Side-chain swaps in an antibody Fv against FAD assembly factor SdhE

The starting design is an antibody Fv that sits across helices and adjoining loops of FAD assembly factor SdhE from a Deltaproteobacteria bacterium, using all three heavy-chain CDRs and light-chain CDR-L1. All structures and outcomes here are computed predictions, not laboratory measurements.

Target sequence: MDEERDIIIKKIRFHASKRSSLELELVLNRFLDRCLESFDCDELLSVEKLLSVDDLELSKAIFRKKSPPVEMEHGLWQRILDSIYEDE

Starting design: VH: EVQLQQFGAELVKPGASVKISCKASGYTFIFQLYDWVKQSHGKSLEWIGDILAFNGDAVYNQKFKGKATLTVDKSSSTAYMELRSLTSEDTAIYYCARLYYWYLKHWGQGTSVTVSS VL: DIVMTQSPSSLSVSAGEKVTMSCKSSQSLYDDYYKKNYLAWYQQKPGQPPKLLISGASTRESGVPDRFTGSGSGTDFTLTISSVQAEDLAVYYCQNTYDEPYTFGAGTKLELK

Here is the predicted structure of the unmutated complex.
């Protein structure tokens, strides 16, 4: 249970750091640094599923502010989009 | 502070092209979408298209495909719009604007393009 | 393309009067996922670029006076100015921000007597 949580968190950090786009990686890491420690199990699974999406599709969804490419609660998705504007 | 700087006027001949600029400052340029909007004298606003700064991906209003080309220069934090094959119908003020979430929150002062007969 | 229809095309009123202007879209601008109407209102004073007044049909932007109120949902939207001031002389545009192309209405011109 807690060990599975730690495994999922490590997977999330790993896949976020392995994007081919530095811009996508930066925005994802802003989001994760802010939010990851507070996620419940459903949120962790949603994020893990999101990170399975390829860089082109995920970049379009994030930077063009589309609906998420996987099922995701709108509040969680909003927090990802907010990371675009974090330096303002 | 967020700013978009445009030059005020361009006088061009029919059949020529013009490239107008929109220089951004006060935020991370490469994460943002930049929209271009046409306003003919005494007329409404027309959305031309937008461009995502980090990869140059542009989406156009079908009405302006073949007329407008959107580009960015990341090193100078500048968005560009080129208008080709100019006619008197292209005489207008052209605005650049930065999309903030889903709305055009920050606008340049506009560039007046006049196509002389 | 989503057609945005504004009415009336112009209004001429005295300072202090209440004005209401309409914006109608040819299809719903309501997004079930975000629970938002993708409708913006802009004010354009003579010789100036448009200024964002209202986002999401009803959210007043920072620095916009309380006398400006956006309302409506789906296809029918309204901008109300509760007590018109001299500085409100402008053209007001609505914009579809739901789907490309992000079309504007033709505008409502507000004039003061």
């Amino acid at each position: 249970m807690d060990e599975e949580r730690d495994i999922i968190i490590k997977k999330i950090r790993f896949h976020a750091s392995k994007r081919s786009s530095l811009e996508l990686e930066l925005v994802l890491n802003r989001f994760l640094d802010r939010c990851l420690e507070s996620f419940d199990c459903d949120e962790l699974l949603s994020v893990e599923k999101l990170l399975s999406v390829d860089d082109l599709e995920l970049s379009k969804a994030i930077f063009r502010k589309k609906s998420p490419p996987v099922e995701m609660e709108h509040g969680l998705w909003q927090r990802i989009l907010d990371s675009i504007y974090e330096d303002e | 502070e967020v700013q978009l700087q445009q030059f005020g006027a361009e006088l061009v001949k029919p059949g020529a092209s013009v490239k107008i600029s929109c220089k951004a400052s006060g935020y991370t340029f490469i994460f943002q979408l930049y929209d271009w909007v046409k306003q003919s004298h005494g007329k409404s606003l027309e959305w031309i298209g937008d461009i995502l700064a980090f990869n140059g991906d542009a989406v156009y209003n079908q009405k302006f495909k073949g007329k407008a080309t959107l580009t960015v220069d990341k090193s100078s934090s500048t968005a560009y719009m080129e208008l080709r094959s100019l006619t008197s119908e292209d005489t207008a003020i052209y605005y650049c604007a930065r999309l903030y979430y889903w709305y055009l929150k920050h606008w340049g002062q506009g560039t007046s393009v006049t196509v002389s007969s | 393309d989503i057609v945005m229809t504004q009415s009336p095309s112009s209004l001429s009123v005295s300072a202090g009067e209440k004005v209401t202007m309409s914006c109608k879209s040819s299809q719903s601008l309501y997004d079930d996922y975000y629970k938002k109407n993708y409708l913006a209102w802009y004010q354009q004073k003579p010789g100036q670029p448009p200024k964002l007044l209202i986002s999401g049909a009803s959210t007043r932007e920072s620095g916009v006076p309380d006398r400006f109120t956006g309302s409506g949902s789906g296809t029918d939207f309204t901008l109300t100015i509760s007590s018109v001031q001299a500085e409100d002389l402008a053209v007001y545009y609505c914009q579809n921000t739901y789907d490309e192309p992000y079309t504007f209405g033709a505008g409502t011109k507000l004039e003061l007597k």

Numbering is sequential along each chain and follows no antibody scheme. Heavy-chain Phe31 lies against a largely hydrophobic patch that includes target Leu26, Val27, Phe63 and Ile84. Heavy-chain Asp50 and Asp57 form salt bridges with target Arg64, while CDR-H3 reaches target Lys65, Leu81, Asp82, Tyr85 and Glu88. Light-chain Tyr33 and Tyr34 meet the surface around target Trp77. Each mutant is compared with the parent, the best design at that point.

1. Heavy-chain L52F has a strongly unfavorable predicted effect on binding. In the parent, this CDR-H2 leucine rests against target Phe63. The mutant cannot be placed reliably, so its contacts are unknown, and crowding by the larger ring is only a possibility.

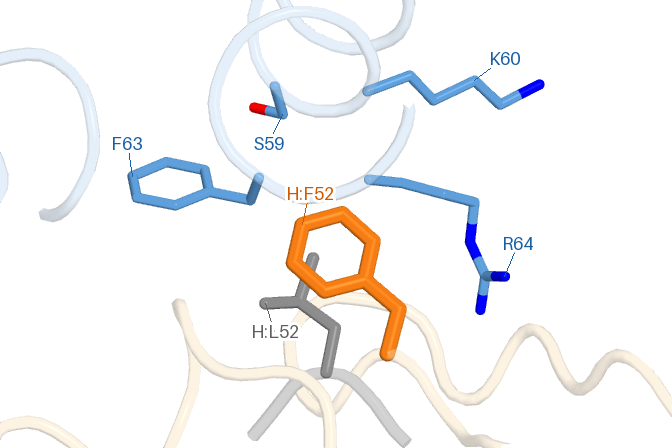
Heavy-chain L52F, with the old side chain in gray, the new one in orange, and target Ser59, Lys60, Phe63 and Arg64 in blue. In every panel, a dashed line is a polar contact in that particular model; a bond that most other predictions lack is treated as absent in the text.

2. Heavy-chain Y101W is modelled as far worse than the parent. The CDR-H3 tyrosine touches and hydrogen-bonds to target Asp82 and Tyr85. Tryptophan reaches target Lys66 and Leu81 but makes neither original bond, and CDR-H1 loses contacts with target Leu26, Arg30 and Asp87. The bulkier ring may shift the Fv at a cost that new contacts do not repay.

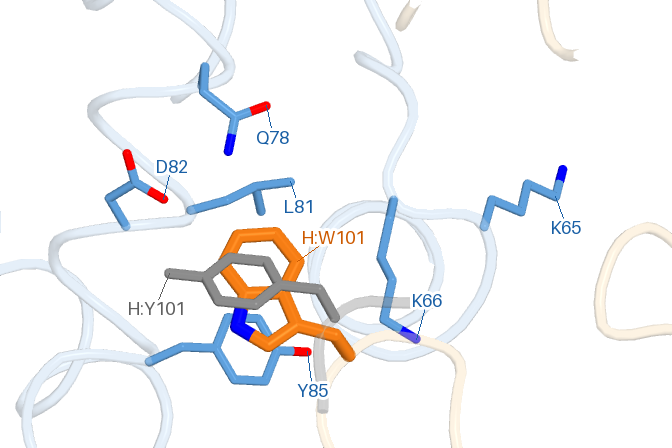
Heavy-chain Y101W with target Lys66, Leu81, Asp82 and Tyr85.

3. One would expect the heavy-chain I30T mutant to bind more tightly than the parent. In CDR-H1, isoleucine offers target Glu23 only a nonpolar surface. Threonine keeps the contact and adds a hydrogen bond, and its hydroxyl probably makes a better neighbor for the carboxylate. The swap is carried forward.

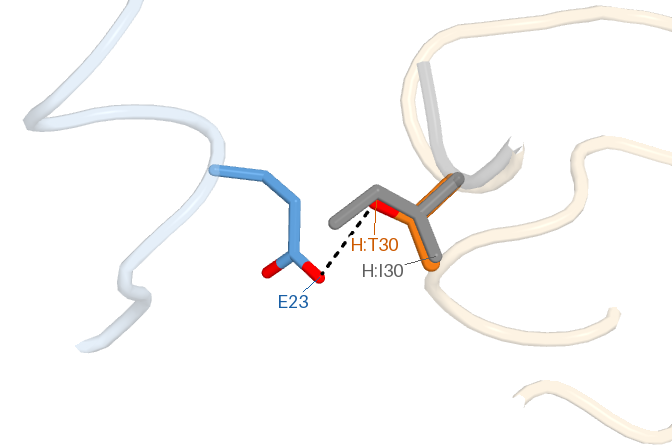
Heavy-chain I30T with target Glu23.

4. Predicted affinity after heavy-chain L33Y turns out much lower. The CDR-H1 leucine lies along target Arg64, the residue held by two heavy-chain aspartates. A tyrosine ring might disturb that arrangement, but the mutant yields no dependable structure in which to check.

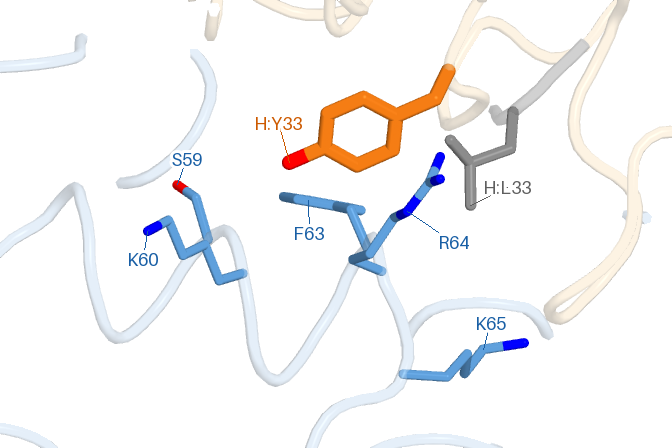
Heavy-chain L33Y with target Phe63, Arg64 and Lys65.

5. Heavy-chain Y100W is predicted to be unfavorable for binding. At this CDR-H3 position, both tyrosine and tryptophan lean against target Tyr85. The contacts do not explain the decline, although the larger ring may fit less well.

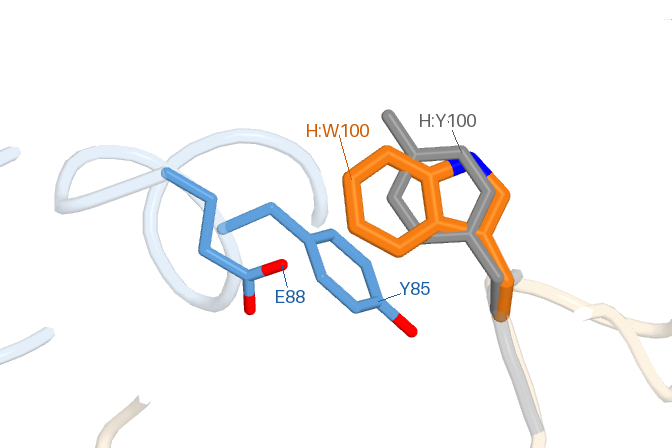
Heavy-chain Y100W with target Tyr85 and Glu88.

6. For heavy-chain Y101H, the computed effect on binding is strongly unfavorable. Histidine still touches target Tyr85 but loses the hydrogen bonds to it and to target Asp82, perhaps being too short to reach the carboxylate. Other contacts rearrange, and heavy-chain Thr30 loses its bond to target Glu23. Together with Y101W, this suggests that an aromatic ring alone is not enough here.

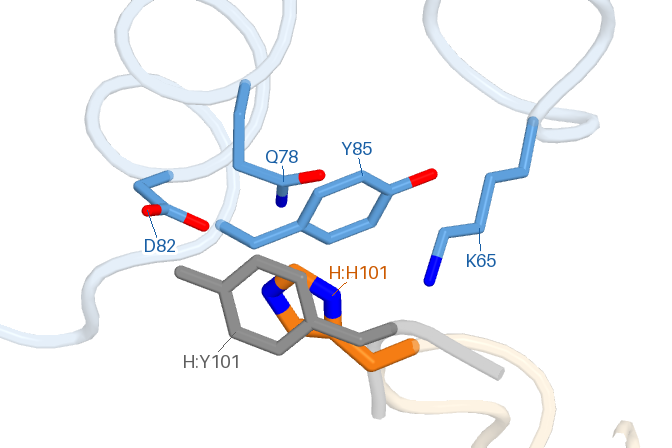
Heavy-chain Y101H with target Asp82 and Tyr85.

7. Against the parent, heavy-chain Y100L is predicted to be far worse. Leucine maintains contact with target Tyr85, yet CDR-H1 gives up its bond to target Glu23 and its contacts with target Leu26 and Ile84. Heavy-chain Lys74 now pairs with that glutamate. These distant changes suggest that the tyrosine ring helps set how the whole heavy chain sits.

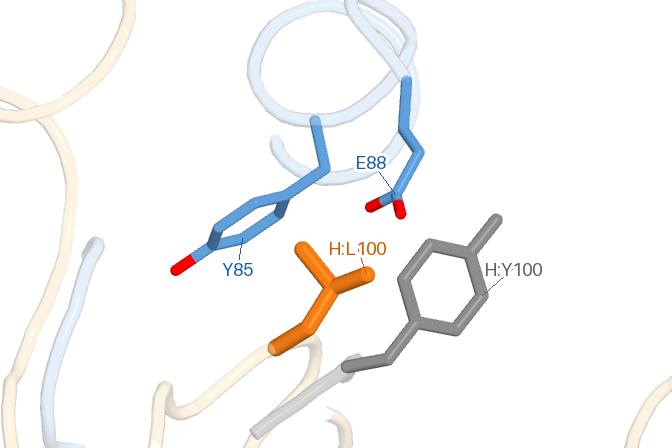
Heavy-chain Y100L with target Tyr85 and Glu88.

8. One would expect the heavy-chain Q32H mutant to bind more tightly than the parent. The parent's CDR-H1 glutamine only grazes target Ile84, Tyr85 and Glu88. Histidine settles against target Tyr85, plausibly because a flat, rigid ring suits an aromatic partner better than a flexible amide does. Heavy-chain Tyr101 also gains contact with target Leu81. The swap joins I30T in the parent.

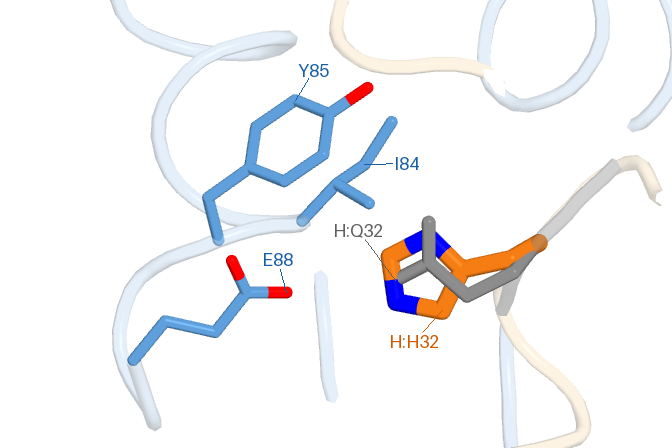
Heavy-chain Q32H with target Ile84, Tyr85 and Glu88.

9. Modelled affinity after heavy-chain Y100V turns out much lower. The short valine scarcely reaches target Tyr85, and heavy-chain Thr28 and Thr30 lose their hydrogen bonds to target Asp87 and Glu23, respectively. The heavy-chain Lys74 salt bridge reappears without rescuing the mutant. Both aliphatic replacements cost more than tryptophan, which points to a preference for a ring.

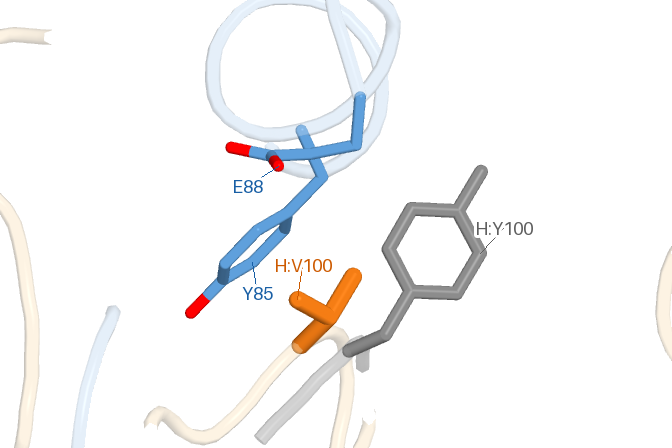
Heavy-chain Y100V with target Tyr85 and Glu88.

10. Light-chain Y34S is predicted to be about neutral for binding. The CDR-L1 tyrosine hydrogen-bonds to target Trp77 and the backbone of target Lys66, and touches target Leu81. Serine contacts only target His74. Heavy-chain Trp102 moves from target Lys65 to Lys66, which may partly compensate. The parent is retained.

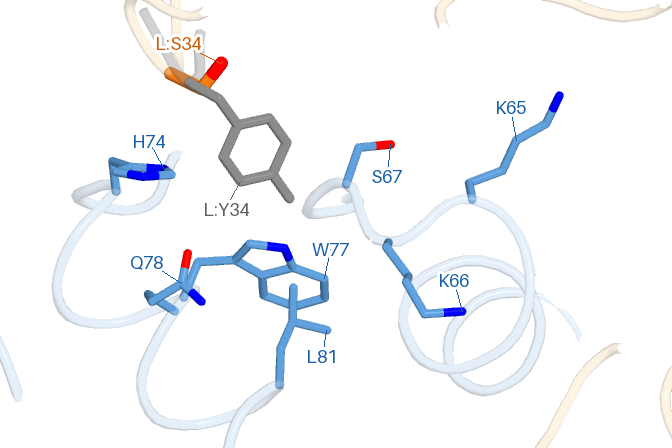
Light-chain Y34S with target Lys66, His74, Trp77 and Leu81.

11. Light-chain Y33H has little computed effect on binding. The CDR-L1 tyrosine lies against target Pro68, His74 and Trp77 and bonds to the backbone of target Met72, whereas histidine merely brushes that methionine. These contacts apparently contribute less than their extent suggests. The swap is not kept.

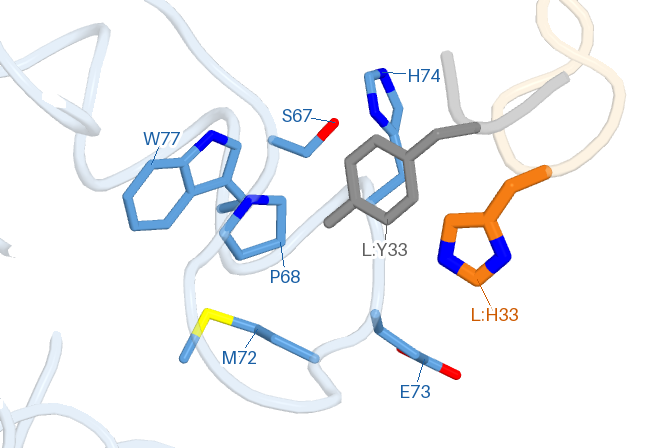
Light-chain Y33H with target Pro68, Met72, His74 and Trp77.

12. Light-chain Y33F is modelled as roughly equivalent to the parent. Phenylalanine preserves the ring contacts with target Pro68, His74 and Trp77 but lacks the bond to target Met72. The hydroxyl thus seems dispensable, and the parent stands.

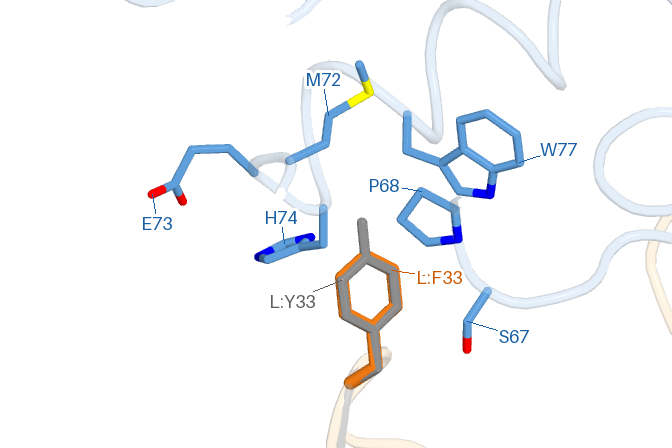
Light-chain Y33F with target Pro68, Met72, His74 and Trp77.

13. One would expect the light-chain Y102G mutant to bind about as tightly as the parent. This CDR-L3 tyrosine only skims target Lys66, so little is presumably lost when glycine makes no lasting contact. Light-chain Glu100 gains a salt bridge with target Arg64, without net benefit. The swap is set aside.

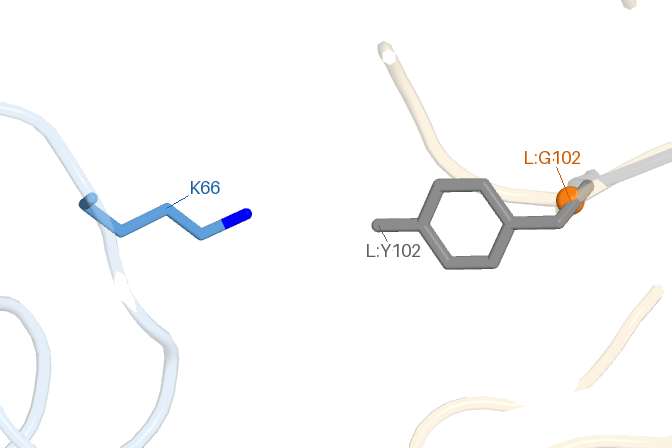
Light-chain Y102G with target Lys66.

14. Predicted affinity after heavy-chain L33Q is essentially unchanged. Glutamine trades leucine's nonpolar contact with target Arg64 for a hydrogen bond, and heavy-chain Leu52 now touches that arginine. Set beside L33Y, this suggests that size or shape matters more here than polarity. Leucine stays.

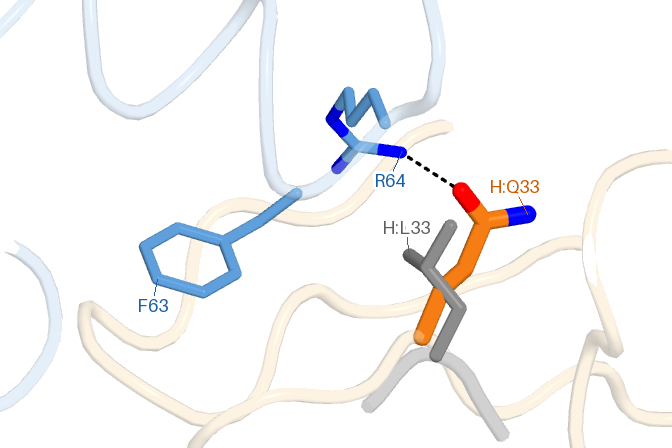
Heavy-chain L33Q with target Phe63 and Arg64.

15. Heavy-chain R98Y is predicted to be unfavorable for binding. The CDR-H3 arginine forms a salt bridge with target Glu88, which tyrosine replaces with a hydrogen bond. Losing the charge pair is a likely cause, though the heavy chain also sheds contacts with target Phe63, Leu81 and Asp87.

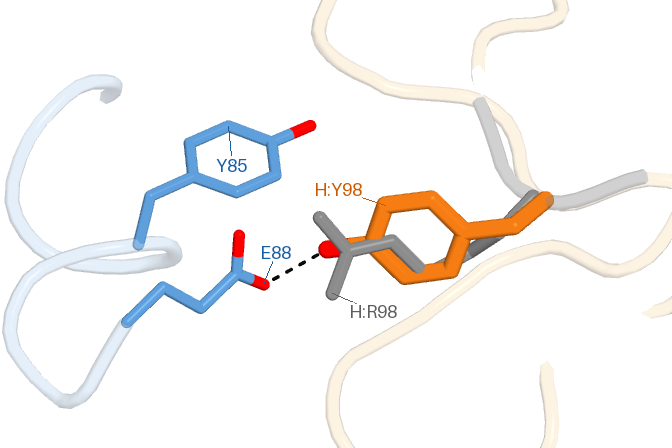
Heavy-chain R98Y with target Tyr85 and Glu88.

16. For heavy-chain F31L, the computed effect on binding is favorable. Leucine retains this CDR-H1 position's contacts with target Glu23, Leu26, Val27, Phe63 and Ile84, dropping only target Arg30. No new contact explains the gain, but the smaller side chain may fit the hydrophobic patch more easily. The swap is carried forward.

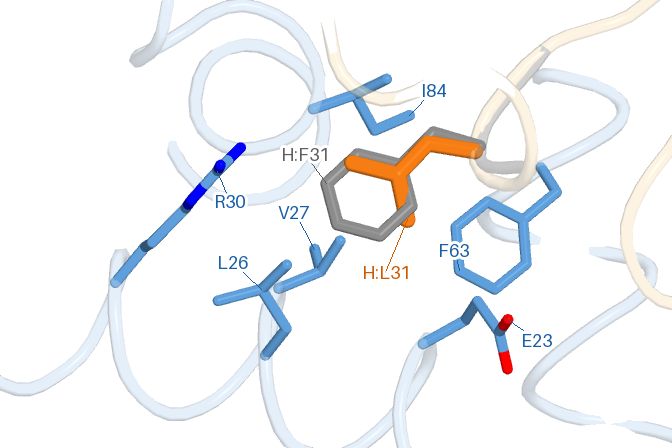
Heavy-chain F31L with target Glu23, Leu26, Val27, Arg30, Phe63 and Ile84.

17. Against the parent, light-chain Y34F is predicted to be about equivalent. Phenylalanine forfeits the hydrogen bonds to target Lys66 and Trp77 but rests against both, as well as target Ser67 and Leu81. Broader packing may offset the lost bonds. The parent is unchanged.

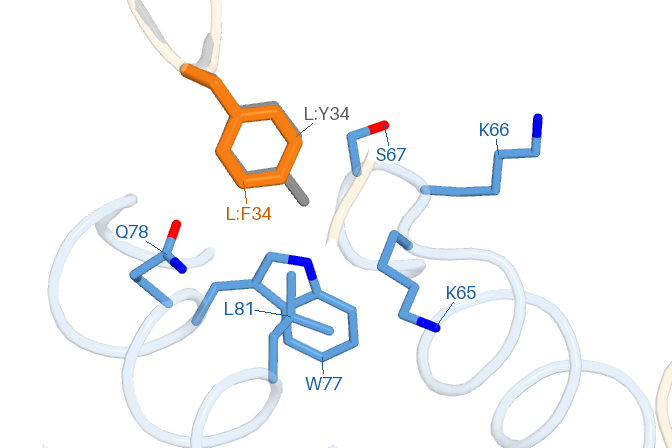
Light-chain Y34F with target Lys66, Ser67, Trp77 and Leu81.

18. One would expect the heavy-chain L99E mutant to bind about as tightly as the parent. The CDR-H3 leucine makes marginal contact with target Lys65 and Tyr85, while glutamate forms a salt bridge with that lysine. The cost of stripping water from both charges may cancel the gain. The swap is not adopted.

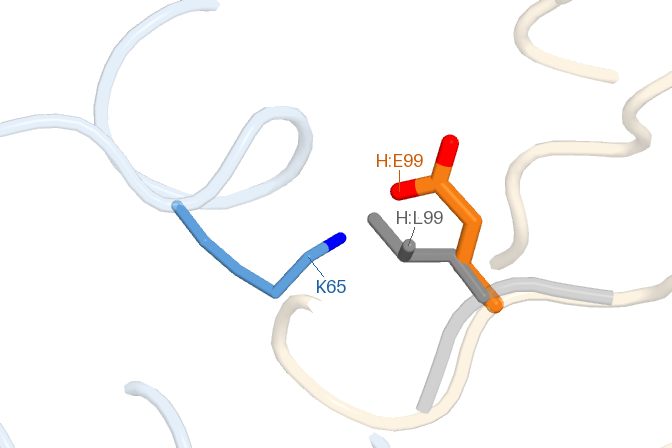
Heavy-chain L99E with target Lys65.

The best design carries heavy-chain I30T, Q32H and F31L, all in CDR-H1. It is predicted to bind far better than the starting design, and its interface is modelled with confidence.

Final design: VH: EVQLQQFGAELVKPGASVKISCKASGYTFTLHLYDWVKQSHGKSLEWIGDILAFNGDAVYNQKFKGKATLTVDKSSSTAYMELRSLTSEDTAIYYCARLYYWYLKHWGQGTSVTVSS VL: DIVMTQSPSSLSVSAGEKVTMSCKSSQSLYDDYYKKNYLAWYQQKPGQPPKLLISGASTRESGVPDRFTGSGSGTDFTLTISSVQAEDLAVYYCQNTYDEPYTFGAGTKLELK

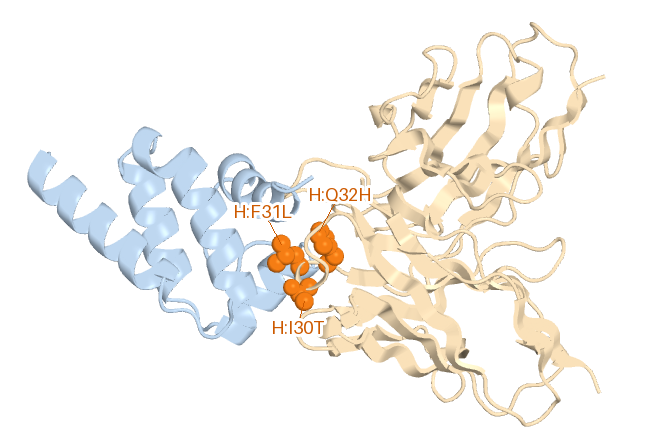
The final complex, with the target in pale blue, the Fv in pale orange, and side chains that differ from the start as orange spheres.

The predictions favor an interface carried by the heavy chain. In CDR-H1, they favor a small hydrogen-bonding residue, heavy-chain Thr30, beside target Glu23, and a medium-sized aliphatic one, heavy-chain Leu31, on the hydrophobic patch. Target Tyr85 is best met by the rings of heavy-chain His32, Tyr100 and Tyr101, the last also bonding to target Asp82, and target Glu88 by the positive charge of heavy-chain Arg98. The salt bridges from heavy-chain Asp50 and Asp57 to target Arg64 persist, although no swap tests them.

The predictions disfavor aromatic bulk at heavy-chain positions 33 and 52, and every tested replacement of heavy-chain Tyr100 or Tyr101, larger or smaller. The tested light-chain positions tolerate change without rewarding it, and an added hydrogen bond or salt bridge does not by itself ensure higher predicted affinity.